The target was DNA ligase D 3'-phosphoesterase domain-containing protein, possibly a single domain of it.

Target sequence: MARARFVVHEHAARRAGLHYDLRIEMDGVLKDWAFRKPPPIEPGVKRYGVQQEDHDLSWLDFEGEIKEGYGAGTMKIWDKGEYELLEMDKEKMVLRLYGSKLRGRYILLRFKDGWLFFKTGV

Starting binder sequence: RRRFLYYDPEAARRFRRMAEFFEERARRSRDADEIARLFRRVSDYYLRNPGHFNESIFNLYKDVQFAAIDYFQGNDLDRLLREYLAR

Backbone model:
């Protein structure tokens, strides 16, 4: 059973404004999605986001100021932990998250060249 | 790294599809019209310049991605998802 790491950054970017970066360790990099609102803690809420460029693993524990580039602004950790990849294909990833806020079964689902992110359950 | 360098040979096709989605909605939404034009501009650049990084175009691409997030988050996602899955 292989667990990998994830982090969610709260990113107060000067250009794009406030958003949340979901970053999961996969294939030696961080796969990255941006959302306008915090990832859902409860079922029944879906976030639409877009996949961003892969990031270096050093971002897993980063907090502070980004001085230059599109993402200039401040970044702090909103949640972090480990995850298990339960299922994956081109359209869907099923994750079990072991964070402080995000816990349980989550889906990233391809939608309109972006992704929906939500916790499963009823 | 001071500047992110990115090349995705599929990117122009993705941007084209997004432009088409928003173009269909442009008559009914000023936001959709603006998003469509921006995706078209980014797509056209990458088609003419495969593998070439341009910081201004990259920043525009990022701006339009966030605009698309705002558009979808501001609409009934459950309805849009049902329409998508029914096709």
């Amino acid at each position: 059973m292989a667990r990998a790491r994830f982090v969610v950054h709260e990113h107060a970017a000067r250009r794009a404004g406030l958003h949340y970066d979901l970053r999961i360790e996969m294939d030696g990099v961080l796969k990255d999605w941006a959302f306008r609102k915090p990832p859902p803690i409860e079922p029944g809420v879906k976030r639409y986001g877009v996949q961003q460029e892969d990031h270096d693993l050093s971002w897993l524990d980063f907090e502070g100021e980004i001085k230059e580039g599109y993402g200039a602004g401040t970044m702090k950790i909103w949640d972090k932990g480990e995850y298990e990849l339960l299922e994956m294909d081109k359209e869907k990833m099923v994750l079990r998250l072991y964070g402080s806020k995000l816990r349980g079964r989550y889906i990233l689902l391809r939608f309109k060249d972006g992704w929906l992110f939500f916790k499963t359950g009823v | 790294r001071r500047r992110f360098l990115y090349y995705d040979p599929e990117a122009a096709r993705r941007f084209r599809r997004m432009a088409e989605f928003f173009e269909e909605r442009a008559r009914r939404s000023r936001d959709a019209d603006e998003i469509a034009r921006l995706f078209r501009r980014v797509s056209d650049y990458y088609l003419r310049n495969p593998g070439h990084f341009n910081e201004s175009i990259f920043n525009l691409y990022k701006d339009v991605q966030f605009a698309a997030i705002d558009y979808f988050q501001g609409n009934d996602l459950d309805r849009l998802l049902r329409e998508y899955l029914a096709r």

All structures and binding outcomes described here were computed, not measured.

The first candidate carried F58→H, K62→H and F66→Y in the binder and was predicted to be neutral, so the starting design remained the template. Y66 kept phenylalanine's contacts with target A16, H19, A34 and Y70, adding R36 and a hydrogen bond to H19. However, H62 traded lysine's salt bridge with target E53 for a hydrogen bond, and H58 only grazed E53. Gains and losses may have cancelled.

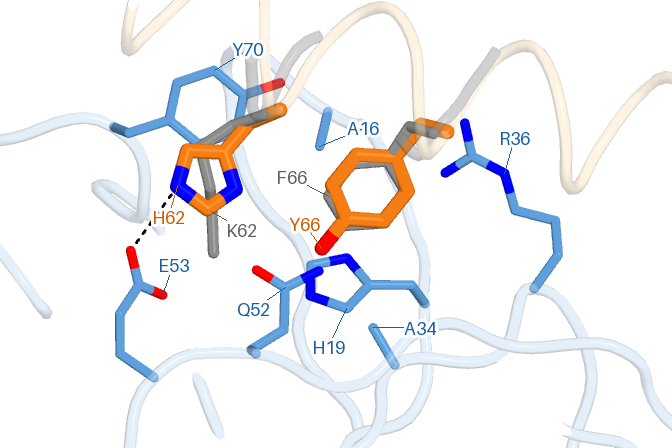
F66→Y and K62→H near target H19, Q52, E53 and Y70, with old side chains gray, new ones orange and target residues blue. Each close-up shows one of several predicted models, with close polar atoms joined by dashes; the text goes by what most predictions agree on, which may be fewer bonds.

With F21→Y and N75→Q, the next candidate ranked higher and became the template. Y21 lay against target K112 as phenylalanine had, and loop position 75 had no lasting target contact before or after. Elsewhere, binder L77 and L81 gained contacts around target K46, L109 and L116, which may have helped, though the replacements' own contacts did not explain the improvement.

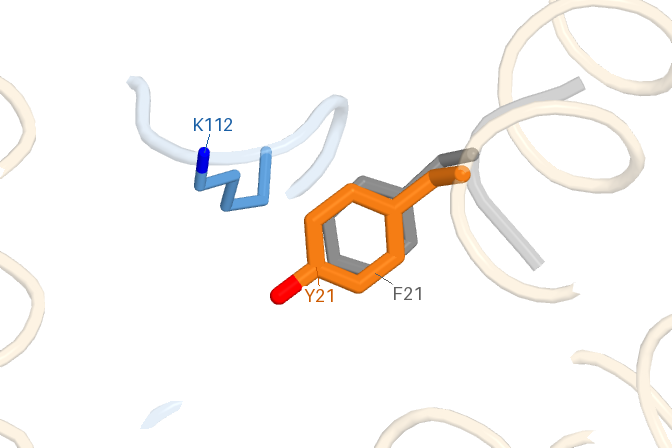
F21→Y beside target K112.

F58→Y, L77→M and Y84→E together were expected to help, and all were carried forward. Where F58 had only brushed target E53, tyrosine formed a hydrogen bond with it. E84 retained contact with target F111 and K112 and added a salt bridge to that lysine. M77 touched target F111 instead of K46, Y48 and L116. The new polar pairings plausibly contributed, but no replacement was tested alone.

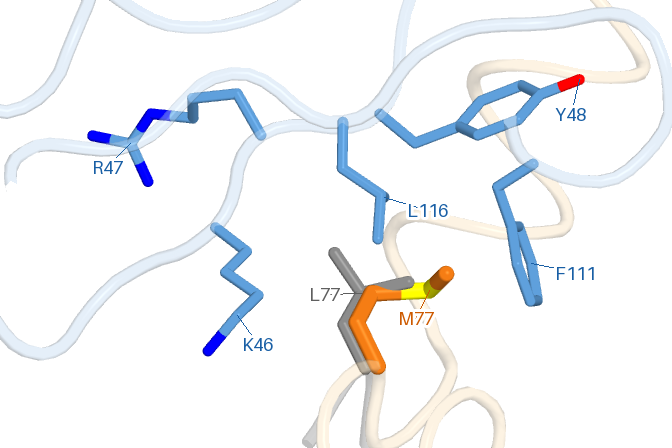
L77→M among target K46, Y48, F111 and L116.

A candidate with F72→M, Q75→G and L81→F ranked far lower than the template and was dropped. M72 still met target Y48, F111 and K112, while F81 exchanged target L109 for F111. G75, like glutamine, stayed clear of the target. Such modest contact changes did not account for so large a fall.

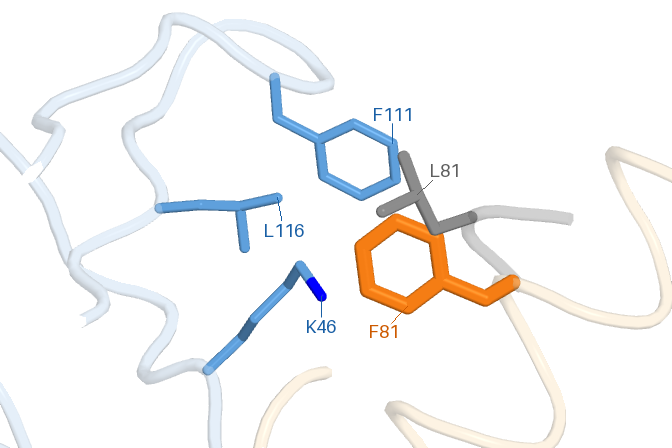
L81→F near target K46, F111 and L116, with the old binder laid onto the new pose.

R17→Y, I69→L and L81→R were predicted to be strongly deleterious and were not kept. Position 17 went from no stable contact to skimming target K112. L69 preserved isoleucine's contacts with target R36, Y48, G49 and V50 and added A34. R81 kept target L109 but lost K46 and L116; a positive charge probably suited this largely hydrophobic, lysine-flanked patch poorly.

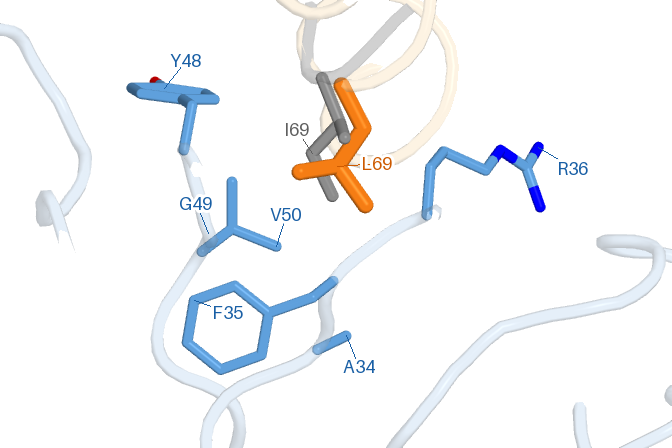
I69→L against target A34, R36, Y48, G49 and V50.

The combination K62→Q, Q65→N and L81→Y was expected to hurt, leaving the template unchanged. Q62 still hydrogen-bonded to target Q52 but, being uncharged, lost the salt bridge with E53. N65 remained against target V50. Y81 added target F111 to leucine's contacts while binder F72 lost it, so the larger ring may have displaced a neighbour.

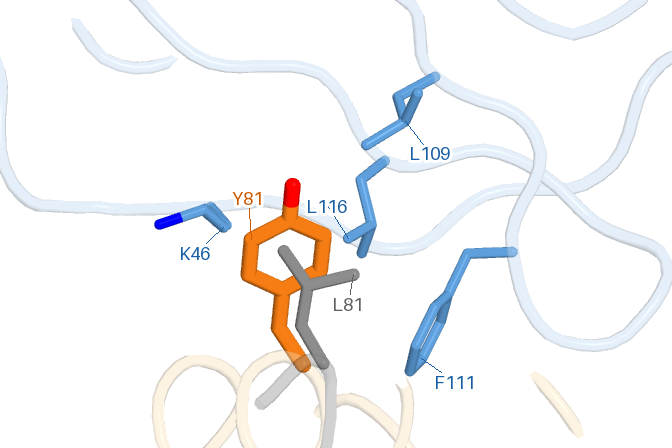
L81→Y beside target K46, L109, F111 and L116.

Replacing N59→D, F72→M and E84→Y gave a lower-ranking candidate, which was set aside. D59 added a salt bridge to asparagine's existing contact with target R15. However, M72 held only target Y48, releasing F111 and K112, and Y84 gained target L109 but gave up the K112 salt bridge. The losses around K112 may have outweighed the new charge pair.

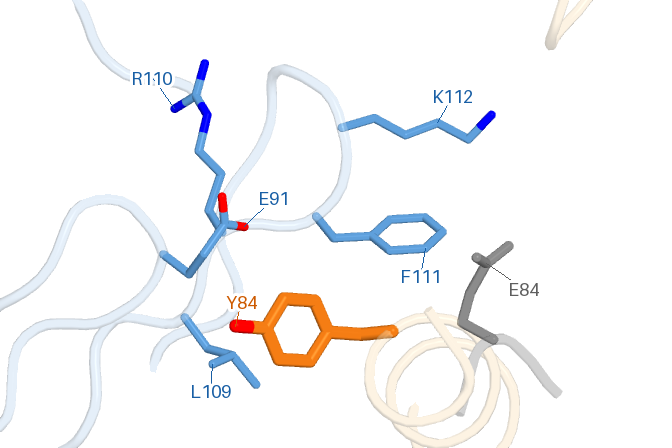
E84→Y near target L109, F111 and K112.

F4→Y, R14→L and E84→R were predicted to be deleterious and were discarded. Y4 lost phenylalanine's contact with target E53, while L14 touched target D113 as arginine had. With its charge reversed, position 84 left target K112 for a salt bridge with E91 and a hydrogen bond to the R110 backbone. These new partners apparently did not make up for what the candidate lost.

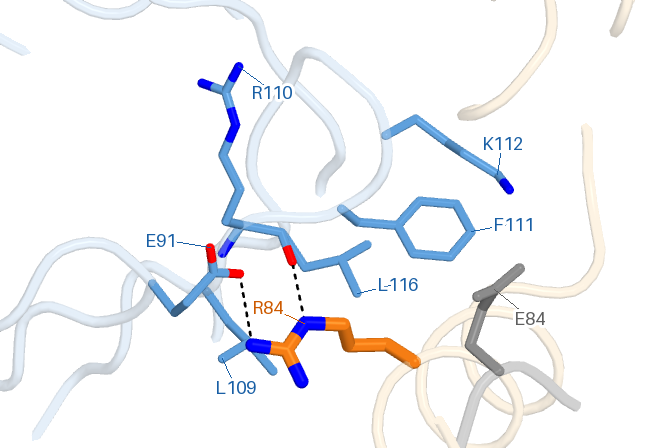
E84→R among target E91, L109, R110, F111 and K112.

The candidate bearing Q65→K, F72→N and E84→Q ranked much lower and went no further. K65 kept target V50 and gained a hydrogen bond to Q52. The small, polar N72 hydrogen-bonded to target Y48 but lost F111 and K112, and uncharged Q84 retained only F111. Removing both an aromatic ring and a complementary charge from this region was a likely cost.

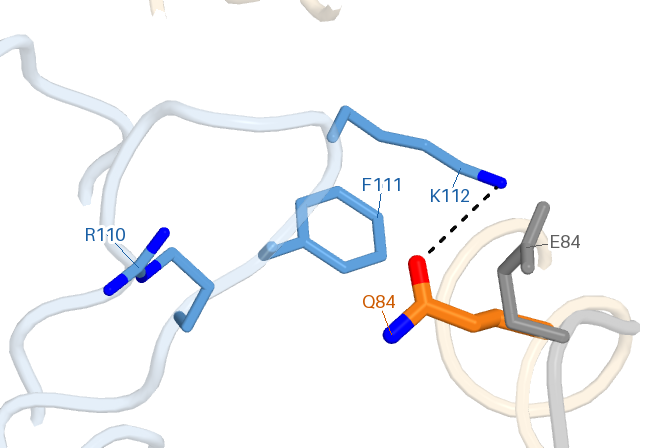
E84→Q beside target R110, F111 and K112.

Q73→E with L80→A was expected to hurt, and the template stood. Glutamine had rested against target R36 and K37. Glutamate formed no salt bridge with either and instead hydrogen-bonded to the target's Y48 backbone, so nearby positive charges did not guarantee a pairing. Position 80 made only glancing contact with target F111 as either leucine or alanine.

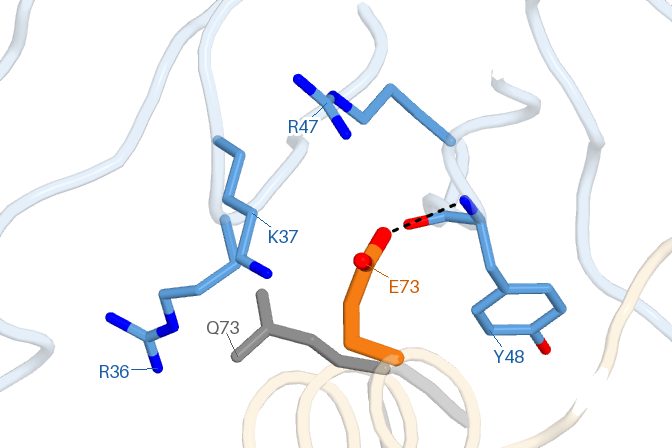
Q73→E near target R36, K37, R47 and Y48.

F4→Y, Y21→F and L81→M also ranked lower and were left behind. Y4 again lost target E53, and F21 met target K112 just as tyrosine had. M81 kept target K46 and L116 but swapped L109 for F111. Leucine's compact branched shape may have fitted better than flexible methionine, although the other replacements could equally have been responsible.

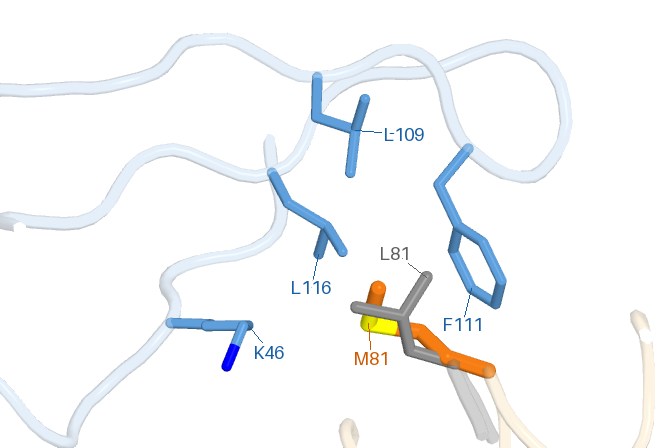
L81→M among target K46, L109, F111 and L116.

Together, N59→Q, F66→M and I69→F were expected to hurt badly and were rejected. Q59 lost target R15. M66 kept target A16 and H19 and reached R36, but lost A34 and Y70. The bulkier F69 added target A34 and F35, while binder D70 and Q73 stopped packing against target R36. Losing the ring at 66 and crowding position 69 may both have disturbed the central fit.

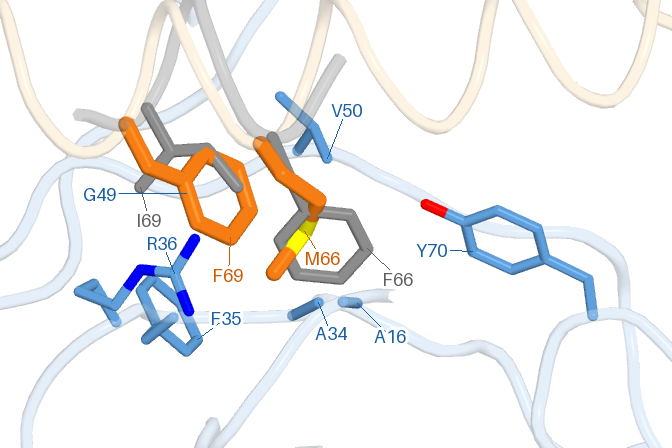
I69→F and F66→M near target A16, A34, R36, V50 and Y70.

Y58→H, F72→M and L81→F were predicted to be deleterious, so the template was retained. The shorter H58 lost tyrosine's hydrogen bond to target E53. F81 gained target F111 as M72 lost it, and binder E84 no longer packed against target K112. The fall was smaller than when the same replacements at 72 and 81 accompanied Q75→G, hinting that glycine in that loop had carried its own cost.

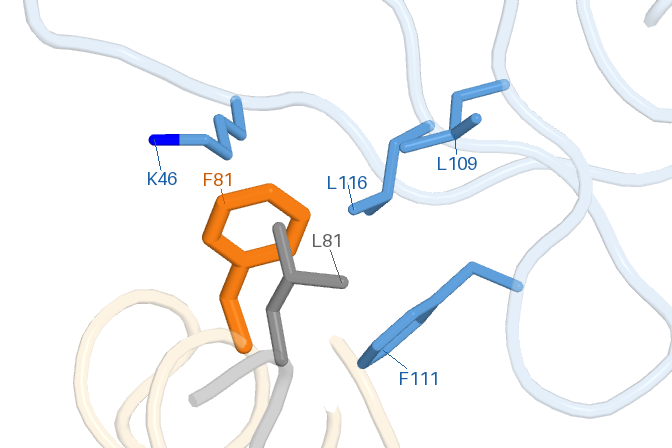
L81→F against target K46, L109, F111 and L116.

A candidate combining F4→Y, F66→A and F72→G ranked far lower and was abandoned. Its placement on the target was too uncertain to assign contacts. In the template, F4 had touched target E53, F66 had met A16, H19, A34 and Y70, and F72 had covered Y48, F111 and K112. Stripping the rings from 66 and 72 probably removed important anchors, and glycine may also have loosened the helix.

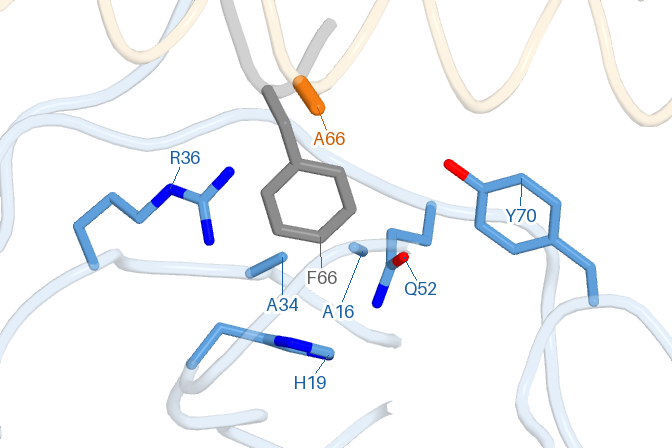
F66→A near target A16, H19, A34 and Y70.

For D63→S, Q65→V and D70→K, the prediction was strongly deleterious, and none was adopted. No reliable binding arrangement emerged. Binder D63 had formed a salt bridge with target R15 and hydrogen-bonded to Y70, Q65 had touched target V50, and D70 had paired with target R36. Removing one negative charge and reversing the other plausibly spoiled the match to these arginines.

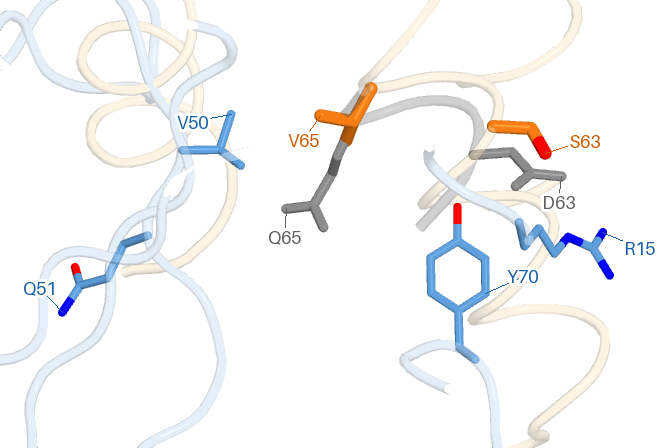
D63→S and Q65→V near target R15, V50, Q51 and Y70, with the candidate laid onto the template's pose.

With F15→L, G74→A and M77→L, the candidate ranked far higher and became the template. The restored L77 left target F111 and regained K46, Y48 and L116. Binder positions 15 and 74 had no persistent target contact before or after, so any effect was probably indirect; alanine, for example, favors helices more than glycine does.

The interface also shifted. In the binder's second helix, D33 formed a salt bridge with target K112, A36 packed against the same lysine and F39 reached target V50. Meanwhile, binder M18 and Y21 in the first helix lost target D113 and K112, respectively. The gain could not be assigned to a single replacement.

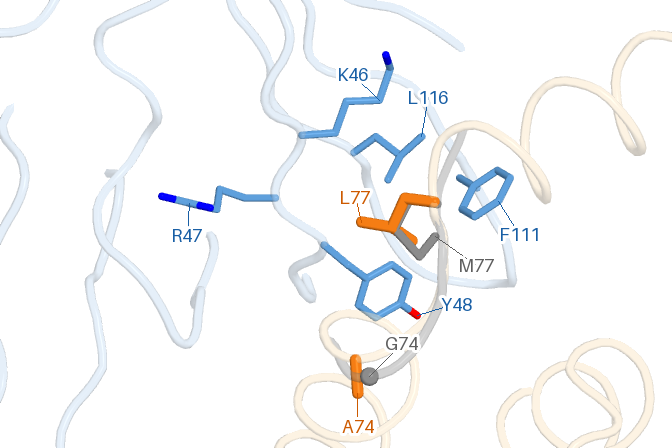
M77→L and G74→A near target K46, R47, Y48, F111 and L116.

This candidate was the best overall, ranking far above the start with a confidently predicted interface. It retained F15→L, F21→Y, F58→Y, G74→A, N75→Q and Y84→E.

Final binder sequence: RRRFLYYDPEAARRLRRMAEYFEERARRSRDADEIARLFRRVSDYYLRNPGHFNESIYNLYKDVQFAAIDYFQAQDLDRLLREELAR

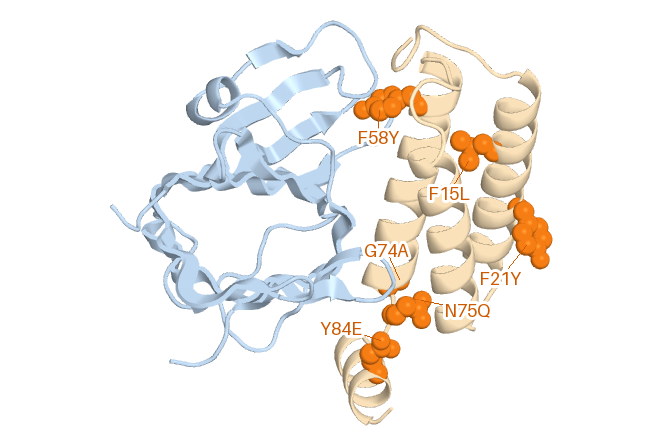
The final complex, with the target pale blue, the binder pale orange and side chains differing from the start as orange spheres.

The predictions favored an interface carried by the binder's third and fourth helices, although every candidate combined replacements, so individual preferences remained inferences. Its hydrophobic centre called for an aromatic ring at 66 against target A16, H19, A34 and Y70, isoleucine at 69 over target Y48, G49 and V50, and phenylalanine at 72 against target Y48 and K112. Leucines at 77 and 81 suited the patch around target K46 and L116.

Around this centre, the predictions favored complementary polar groups: binder D63 with target R15, D70 with target R36, D33 and E84 with target K112, and Y58 and K62 with target E53. Glutamines at 65 and 73 supplied further hydrogen bonds. Changes to avoid included removing the rings at 66 or 72, substituting I69, placing aromatic, positive or more flexible side chains at 81, and removing or reversing the negative charges at 63, 70 and 84.